Student: This thioesterase from Prevotellaceae ends in a methionine, at the tip of a tail rich in glutamate and leucine. How does a nanobody meet a site like that?

The target: MRKIKNPWMDKEGYNCFGCSPDNPIGVHMEFFEDGDDIISFWKPQTHYQGWIDTMHGGILCTLIDEIAGWVIFRKLQTSGMTTHLEIRYKKPVMTTEPQITLRAHIAEQRRNLVTIEVTLENSKGEICTEGKATYFAFNKEKAKEMGFTSCELEGEELLPM

The starting nanobody: QVQLQESGGGVVGPGGSLRLACAFSGRTFSINQLAWFRQTPGEERDFVAAILRFSPKTSYGDFVEGRFTITRDNAKNTVNLQMNFLKPEDTADYYCAAVIQRSETDVTIYWGQGTQVTVSS

Co-folded model of the target and the binder:
Amino acid sequence: MRKIKNPWMDKEGYNCFGCSPDNPIGVHMEFFEDGDDIISFWKPQTHYQGWIDTMHGGILCTLIDEIAGWVIFRKLQTSGMTTHLEIRYKKPVMTTEPQITLRAHIAEQRRNLVTIEVTLENSKGEICTEGKATYFAFNKEKAKEMGFTSCELEGEELLPM
Amino acid sequence: QVQLQESGGGVVGPGGSLRLACAFSGRTFSINQLAWFRQTPGEERDFVAAILRFSPKTSYGDFVEGRFTITRDNAKNTVNLQMNFLKPEDTADYYCAAVIQRSETDVTIYWGQGTQVTVSS
């Protein structure tokens, strides 16, 4: 898998809670491409707790919404907005987990409406949270007006042929 | 499942130009790289040009010598090859290809049917 370059790093006013590395209170997600999937590895911390030693369910929703948006950036090369987010909590996620893994892919697309399925796994590989996001994908002109240009992989080289 | 269709081939005199187009369709969102190859009867396919799906990086076969330019239009799902200063040696069947890499070892290549380019004096 290959790390995805953050397309927003040089955009004036960019301070996303989900992905800006410079947001001092953000969750600082980074993203990778693995075939059809977008992946994020994320480390829980105690300042994100809801119950003692347990991740706040709202923070997990933030992670899931963010990776779904990055599926739009990378796979459709445009921006968009969340119109619906459905979350199913199956197992608690402890703030002491050494790492969690989010994996997302496009499940369905009808014109500009895109359904993205997301899984969130603990360090043992158990699915703790499932998400289903519906995004409205903007056309290319609208995305350009919002500052989106392209979403590329870091250090990507042509495959030898 | 990706389908590719080339067009734009034909007959041209030495020094002439042609523009090849390739339309791709199907499950296209996983395509990483697009390419053109050529083949003369009895020979293996020769690499002509490649371009990354979402980056401007390109590569060309040595024989191109700056004469060809690969481009793509992701909105239209097309990849094109502008061929200038054509030589009789460029006579071949030209094929477009779409590459899907799922891992370092899981690479699938889809091929078009080809379009004939003939450069004759």

Tutor: The structures and outcomes here are all computed predictions, and none comes from an experiment. Numbering runs sequentially along each chain, without an antibody scheme. That methionine, M161, lies against the binder's A35, V99 and framework residues F37 and F47. The target's E156 to L159 meet the CDR loops, while its D36 and Q77 provide further contacts. Each mutant is compared with the template, the best design so far.

Student: What does N32->R do? The binder's N32, in CDR1, only grazes the target's E33.

Tutor: It is predicted to bind worse, and has no reliable docked position. Arginine would seem to suit this acidic neighborhood, so perhaps its long side chain lacks room.

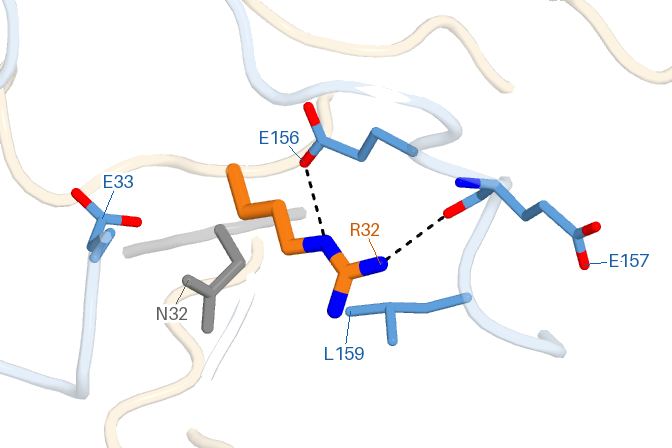
N32->R near the target's E33, E156, E157 and L159, with the old side chain gray, the new one orange and target residues blue. Here and below, any dashes link polar atoms that lie close in one sampled model; the text follows the consensus of the predictions, so the two can differ.

Student: And S30->P/R102->A? S30 hydrogen-bonds to the target's D36, and R102 in CDR3 brushes its D34 and G35.

Tutor: The pair is disfavored by the calculation, with the binding mode left uncertain. Proline removes a hydroxyl and alanine removes a positive charge near acidic residues; either could be responsible.

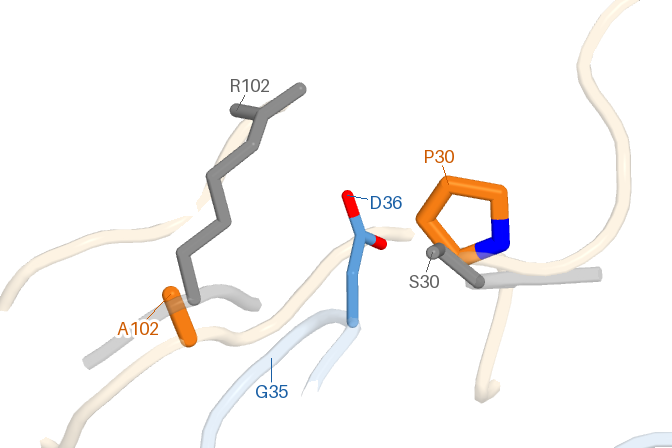
S30->P/R102->A laid onto the template's pose, with the target's G35 and D36.

Student: A50 in CDR2 makes faint contact with the target's L158. How does A50->V fare?

Tutor: It is expected to be a much weaker binder, and no convincing complex emerges. Valine's two extra methyl groups may crowd the space where the tail lies.

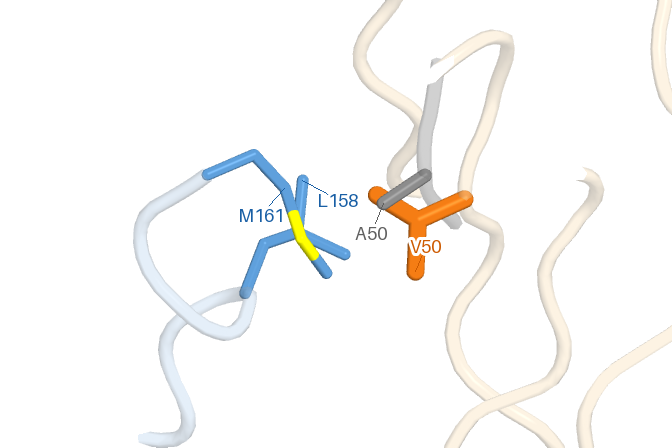
A50->V with the target's L158 and M161.

Student: F54, also in CDR2, rests against the target's Q77. What about F54->W?

Tutor: The score is about level, so the template keeps phenylalanine. Tryptophan retains Q77 and also reaches the target's S150 and E152. There seems to be room for a larger ring, but little reward.

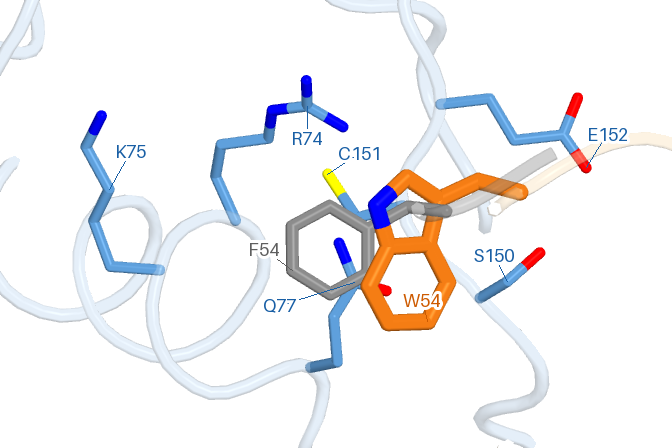
F54->W with the target's R74, K75, Q77, S150, C151 and E152.

Student: The binder's Q33 lies against the target's L158 and L159 and hydrogen-bonds to the L159 backbone. What happens with Q33->S?

Tutor: That is computed to be highly unfavorable, with no dependable pose. Serine is probably too short to reach the backbone or cover the leucines.

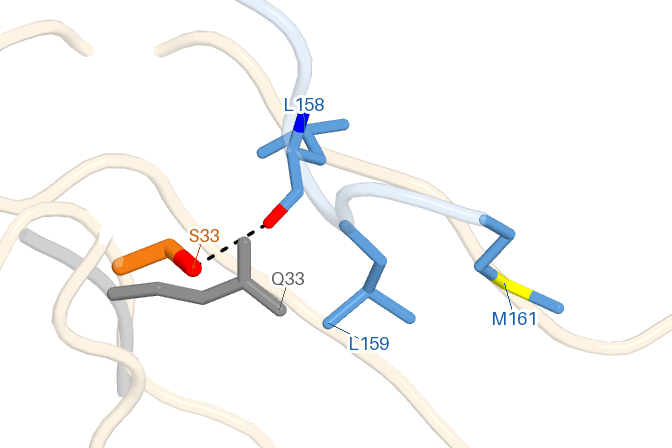
Q33->S with the target's L158, L159 and M161.

Student: Suppose the changes are N32->R/V99->G. N32 grazes the target's E33, and V99 in CDR3 touches its M161.

Tutor: This mutant is predicted to bind better and becomes the template. R32 forms salt bridges with the target's E33 and E156 and lies against L159, though it also comes near the positive R74. G99 only skims L159 and M161. Elsewhere, the binder's R27 pairs with D36, F29 meets I106 and Q33 reaches M161, which F47 no longer touches.

Since arginine alone was disfavored, removing the valine may let the loops and tail settle in a way that accommodates it. V99->G is not tried alone, so its own contribution is unknown.

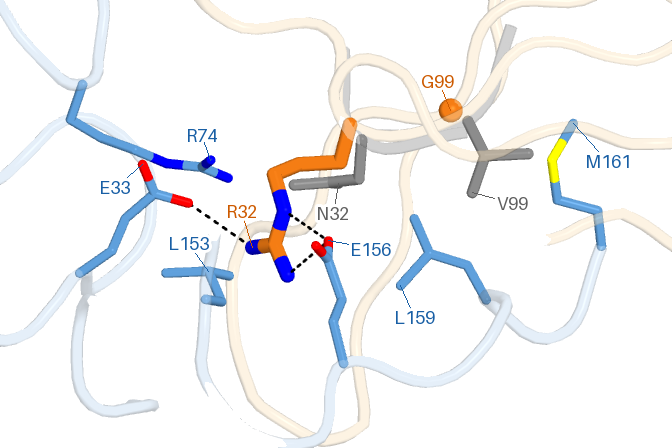
N32->R/V99->G with the target's E33, R74, L153, E156, L159 and M161.

Student: In this template, S30 still hydrogen-bonds to the target's D36. How does S30->G compare?

Tutor: It is inferior by the score, and its placement is uncertain. Glycine has no hydroxyl to offer D36 and may also loosen CDR1.

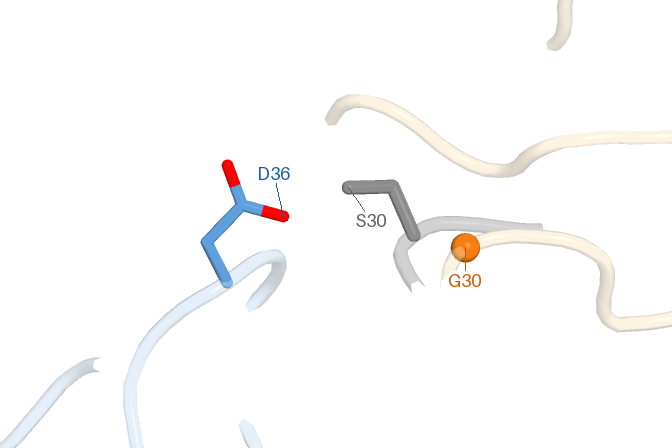
S30->G with the target's D36.

Student: Q33 now touches the target's L158, L159 and M161, and keeps its backbone hydrogen bond. What of Q33->Y?

Tutor: Predicted binding is far worse, with no trustworthy pose. Both small serine and bulky tyrosine do badly here, suggesting that the position needs glutamine's particular reach and its amide.

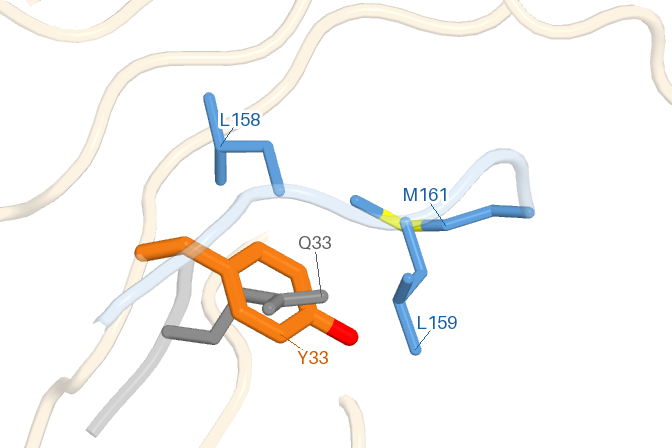
Q33->Y with the target's L158, L159 and M161.

Student: And R32->H? The arginine pairs with the target's E33 and E156, touches L159 and sits near R74.

Tutor: The calculation disfavors it. Histidine touches E156 and L159 and hydrogen-bonds to the backbone of the target's E157, while the binder's F54 gains contact with R74. Both salt bridges are gone, however, and a shorter, mostly neutral side chain probably cannot make up for them.

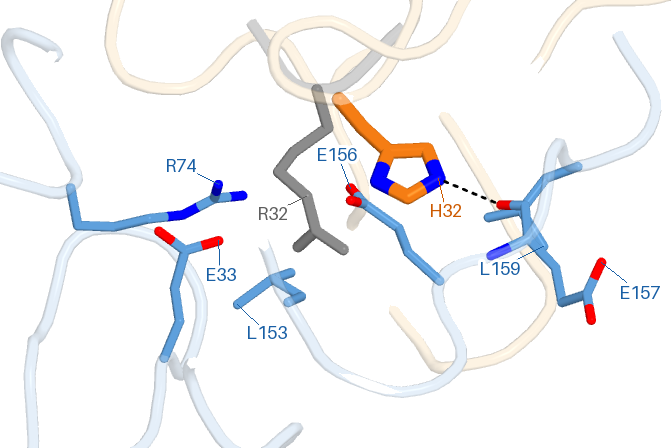
R32->H with the target's E33, R74, L153, E156, E157 and L159.

Student: What does S30->V do at the serine that hydrogen-bonds to the target's D36?

Tutor: A weaker binder is expected. Valine makes only glancing contact with D36, and the binder's F29 loses the target's I106. Glycine, valine and the proline in the double mutant all lack the hydroxyl, which fits a useful role for that bond in these templates.

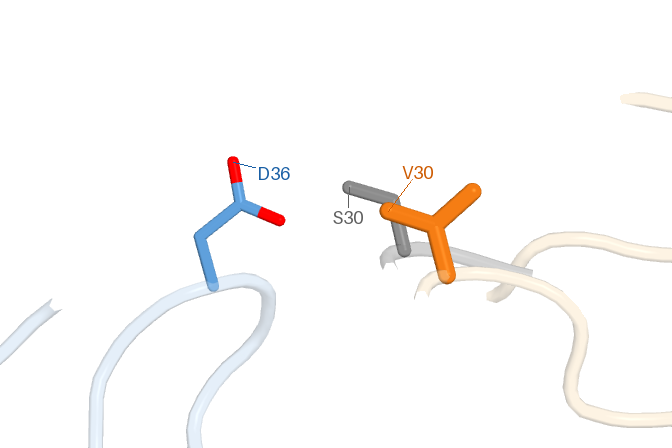
S30->V with the target's D36.

Student: V107 in CDR3 sits against the target's L159. How about V107->I?

Tutor: It is far inferior by the score and yields no credible docking. One extra carbon may be too much for a snug spot, though the contacts alone don't explain so large a drop.

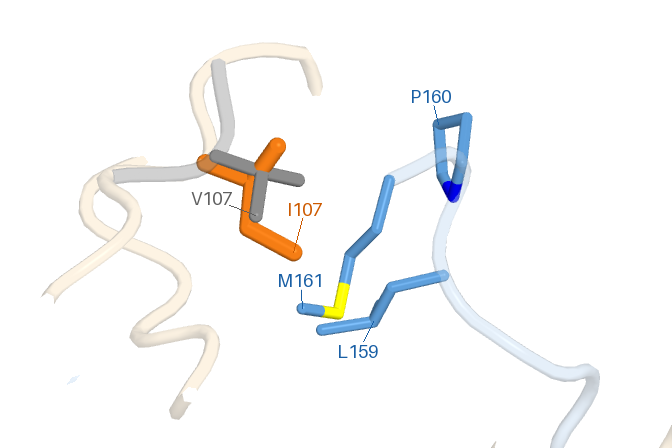
V107->I laid onto the template's pose, with the target's L159, P160 and M161.

Student: What if the ring against the target's Q77 becomes an acid, F54->E?

Tutor: That is strongly disfavored by the calculation, and the complex is poorly defined. The target's R74 and K75 are nearby, but their charge evidently doesn't compensate. With tryptophan tolerated, the likely need is a broad aromatic face.

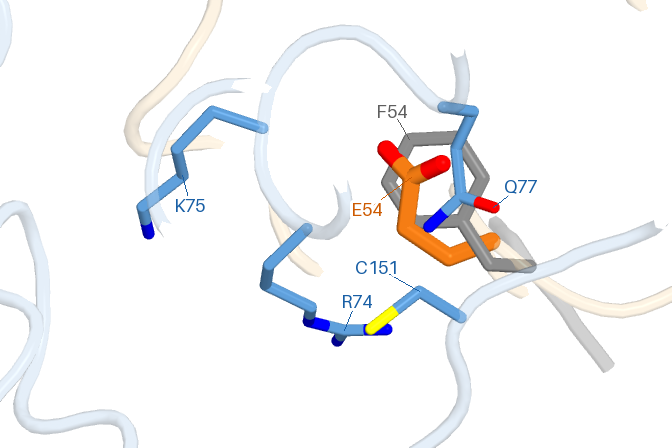
F54->E with the target's R74, K75, Q77 and C151.

Student: T105 in CDR3 has no lasting contact with the target. What does T105->D do?

Tutor: It is predicted to bind about as well, and the template stays. Aspartate makes no steady contact either. The binder's K57 loses its hydrogen bond to the E156 backbone and its contact with L158, and V107 loses L159, so contacts can shift without moving the outcome.

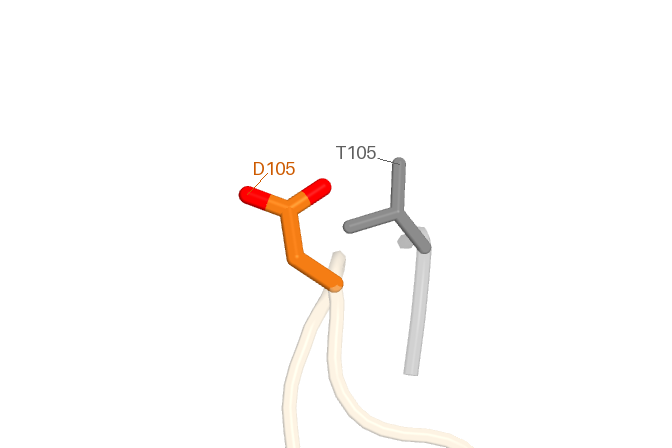
T105->D, with no target residue close enough to draw.

Student: Consider L52->I/F54->W in CDR2. L52 touches the target's E156, E157 and L158, and F54 its Q77.

Tutor: The pair is computed to be roughly neutral and is not carried forward. I52 keeps E156 and L158 but not E157, and W54 keeps Q77. The binder's R102 gains a salt bridge to D36, while K57 loses L158. Both changes preserve the side chain's character, which may be why they are tolerated.

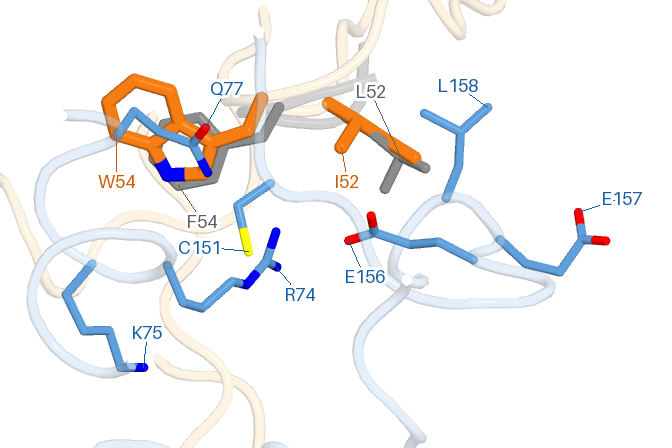
L52->I/F54->W with the target's R74, K75, Q77, C151, E156, E157 and L158.

Student: P56 in CDR2 has no steady contact with the target. What about P56->D?

Tutor: This one is favored by the calculation and becomes the template. D56 makes no steady contact either, but the binder's S55 now touches the target's E152, and K57 loses L158. Those contacts don't really explain the gain; replacing proline may let the loop relax.

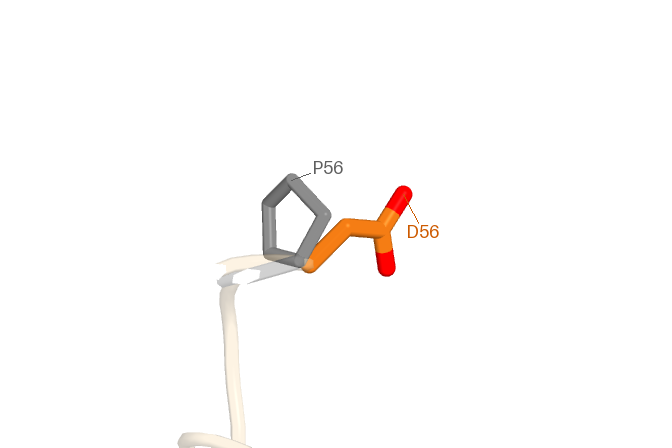
P56->D, with no target residue near enough to be shown.

Student: I100 in CDR3 also lacks a consistent partner on the target. How does I100->R turn out?

Tutor: It is expected to be a stronger binder and is kept. R100 forms a salt bridge with the target's D36, while the binder's R27 and S30 give up their bonds to that aspartate and S55 loses E152. Arginine seems to take over D36, perhaps from a better angle.

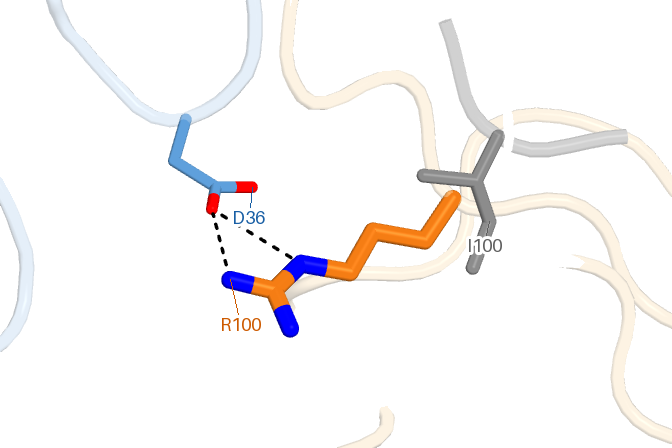
I100->R with the target's D36.

Student: Which design is best overall?

Tutor: That one, carrying N32->R/P56->D/V99->G/I100->R. It is predicted to bind far better than the start, with a confidently modelled interface.

Its sequence: QVQLQESGGGVVGPGGSLRLACAFSGRTFSIRQLAWFRQTPGEERDFVAAILRFSDKTSYGDFVEGRFTITRDNAKNTVNLQMNFLKPEDTADYYCAAGRQRSETDVTIYWGQGTQVTVSS

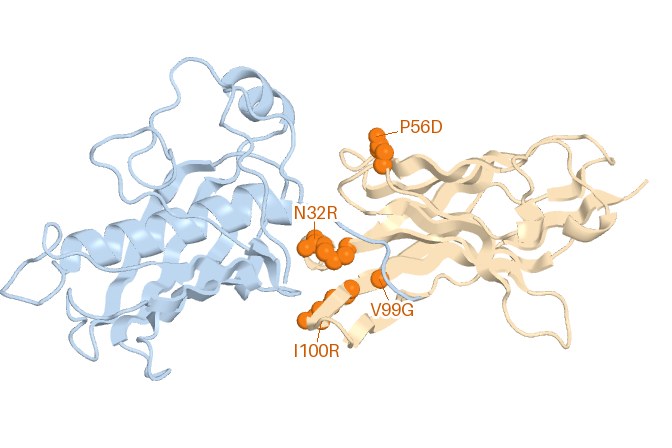
The whole final complex, with the target pale blue, the binder pale orange and side chains that differ from the start as orange spheres.

Student: So what does this target want from a binder?

Tutor: The predictions favor a close fit around its tail. The binder's Q33 is central, hydrogen-bonding to the L159 backbone and touching L158, L159 and M161. Around it, A35, F37 and I109 meet M161, Q101 and V107 meet L159, L52 covers E156 to L158, and K57 bonds to the E156 backbone.

They also favor arginines facing the target's acids: R100 for D36, and R32, together with G99, for E33, its one salt bridge in the final design. Binder position 54 suits an aromatic ring against the target's K75 and Q77, F29 supplies hydrophobic contact with I106, and aspartate is preferred to proline at binder position 56.

They argue against enlarging the binder's A50 or V107, putting serine or tyrosine at 33 or an acid at 54, adding R32 while V99 remains, and removing the S30 hydroxyl while it holds the target's D36.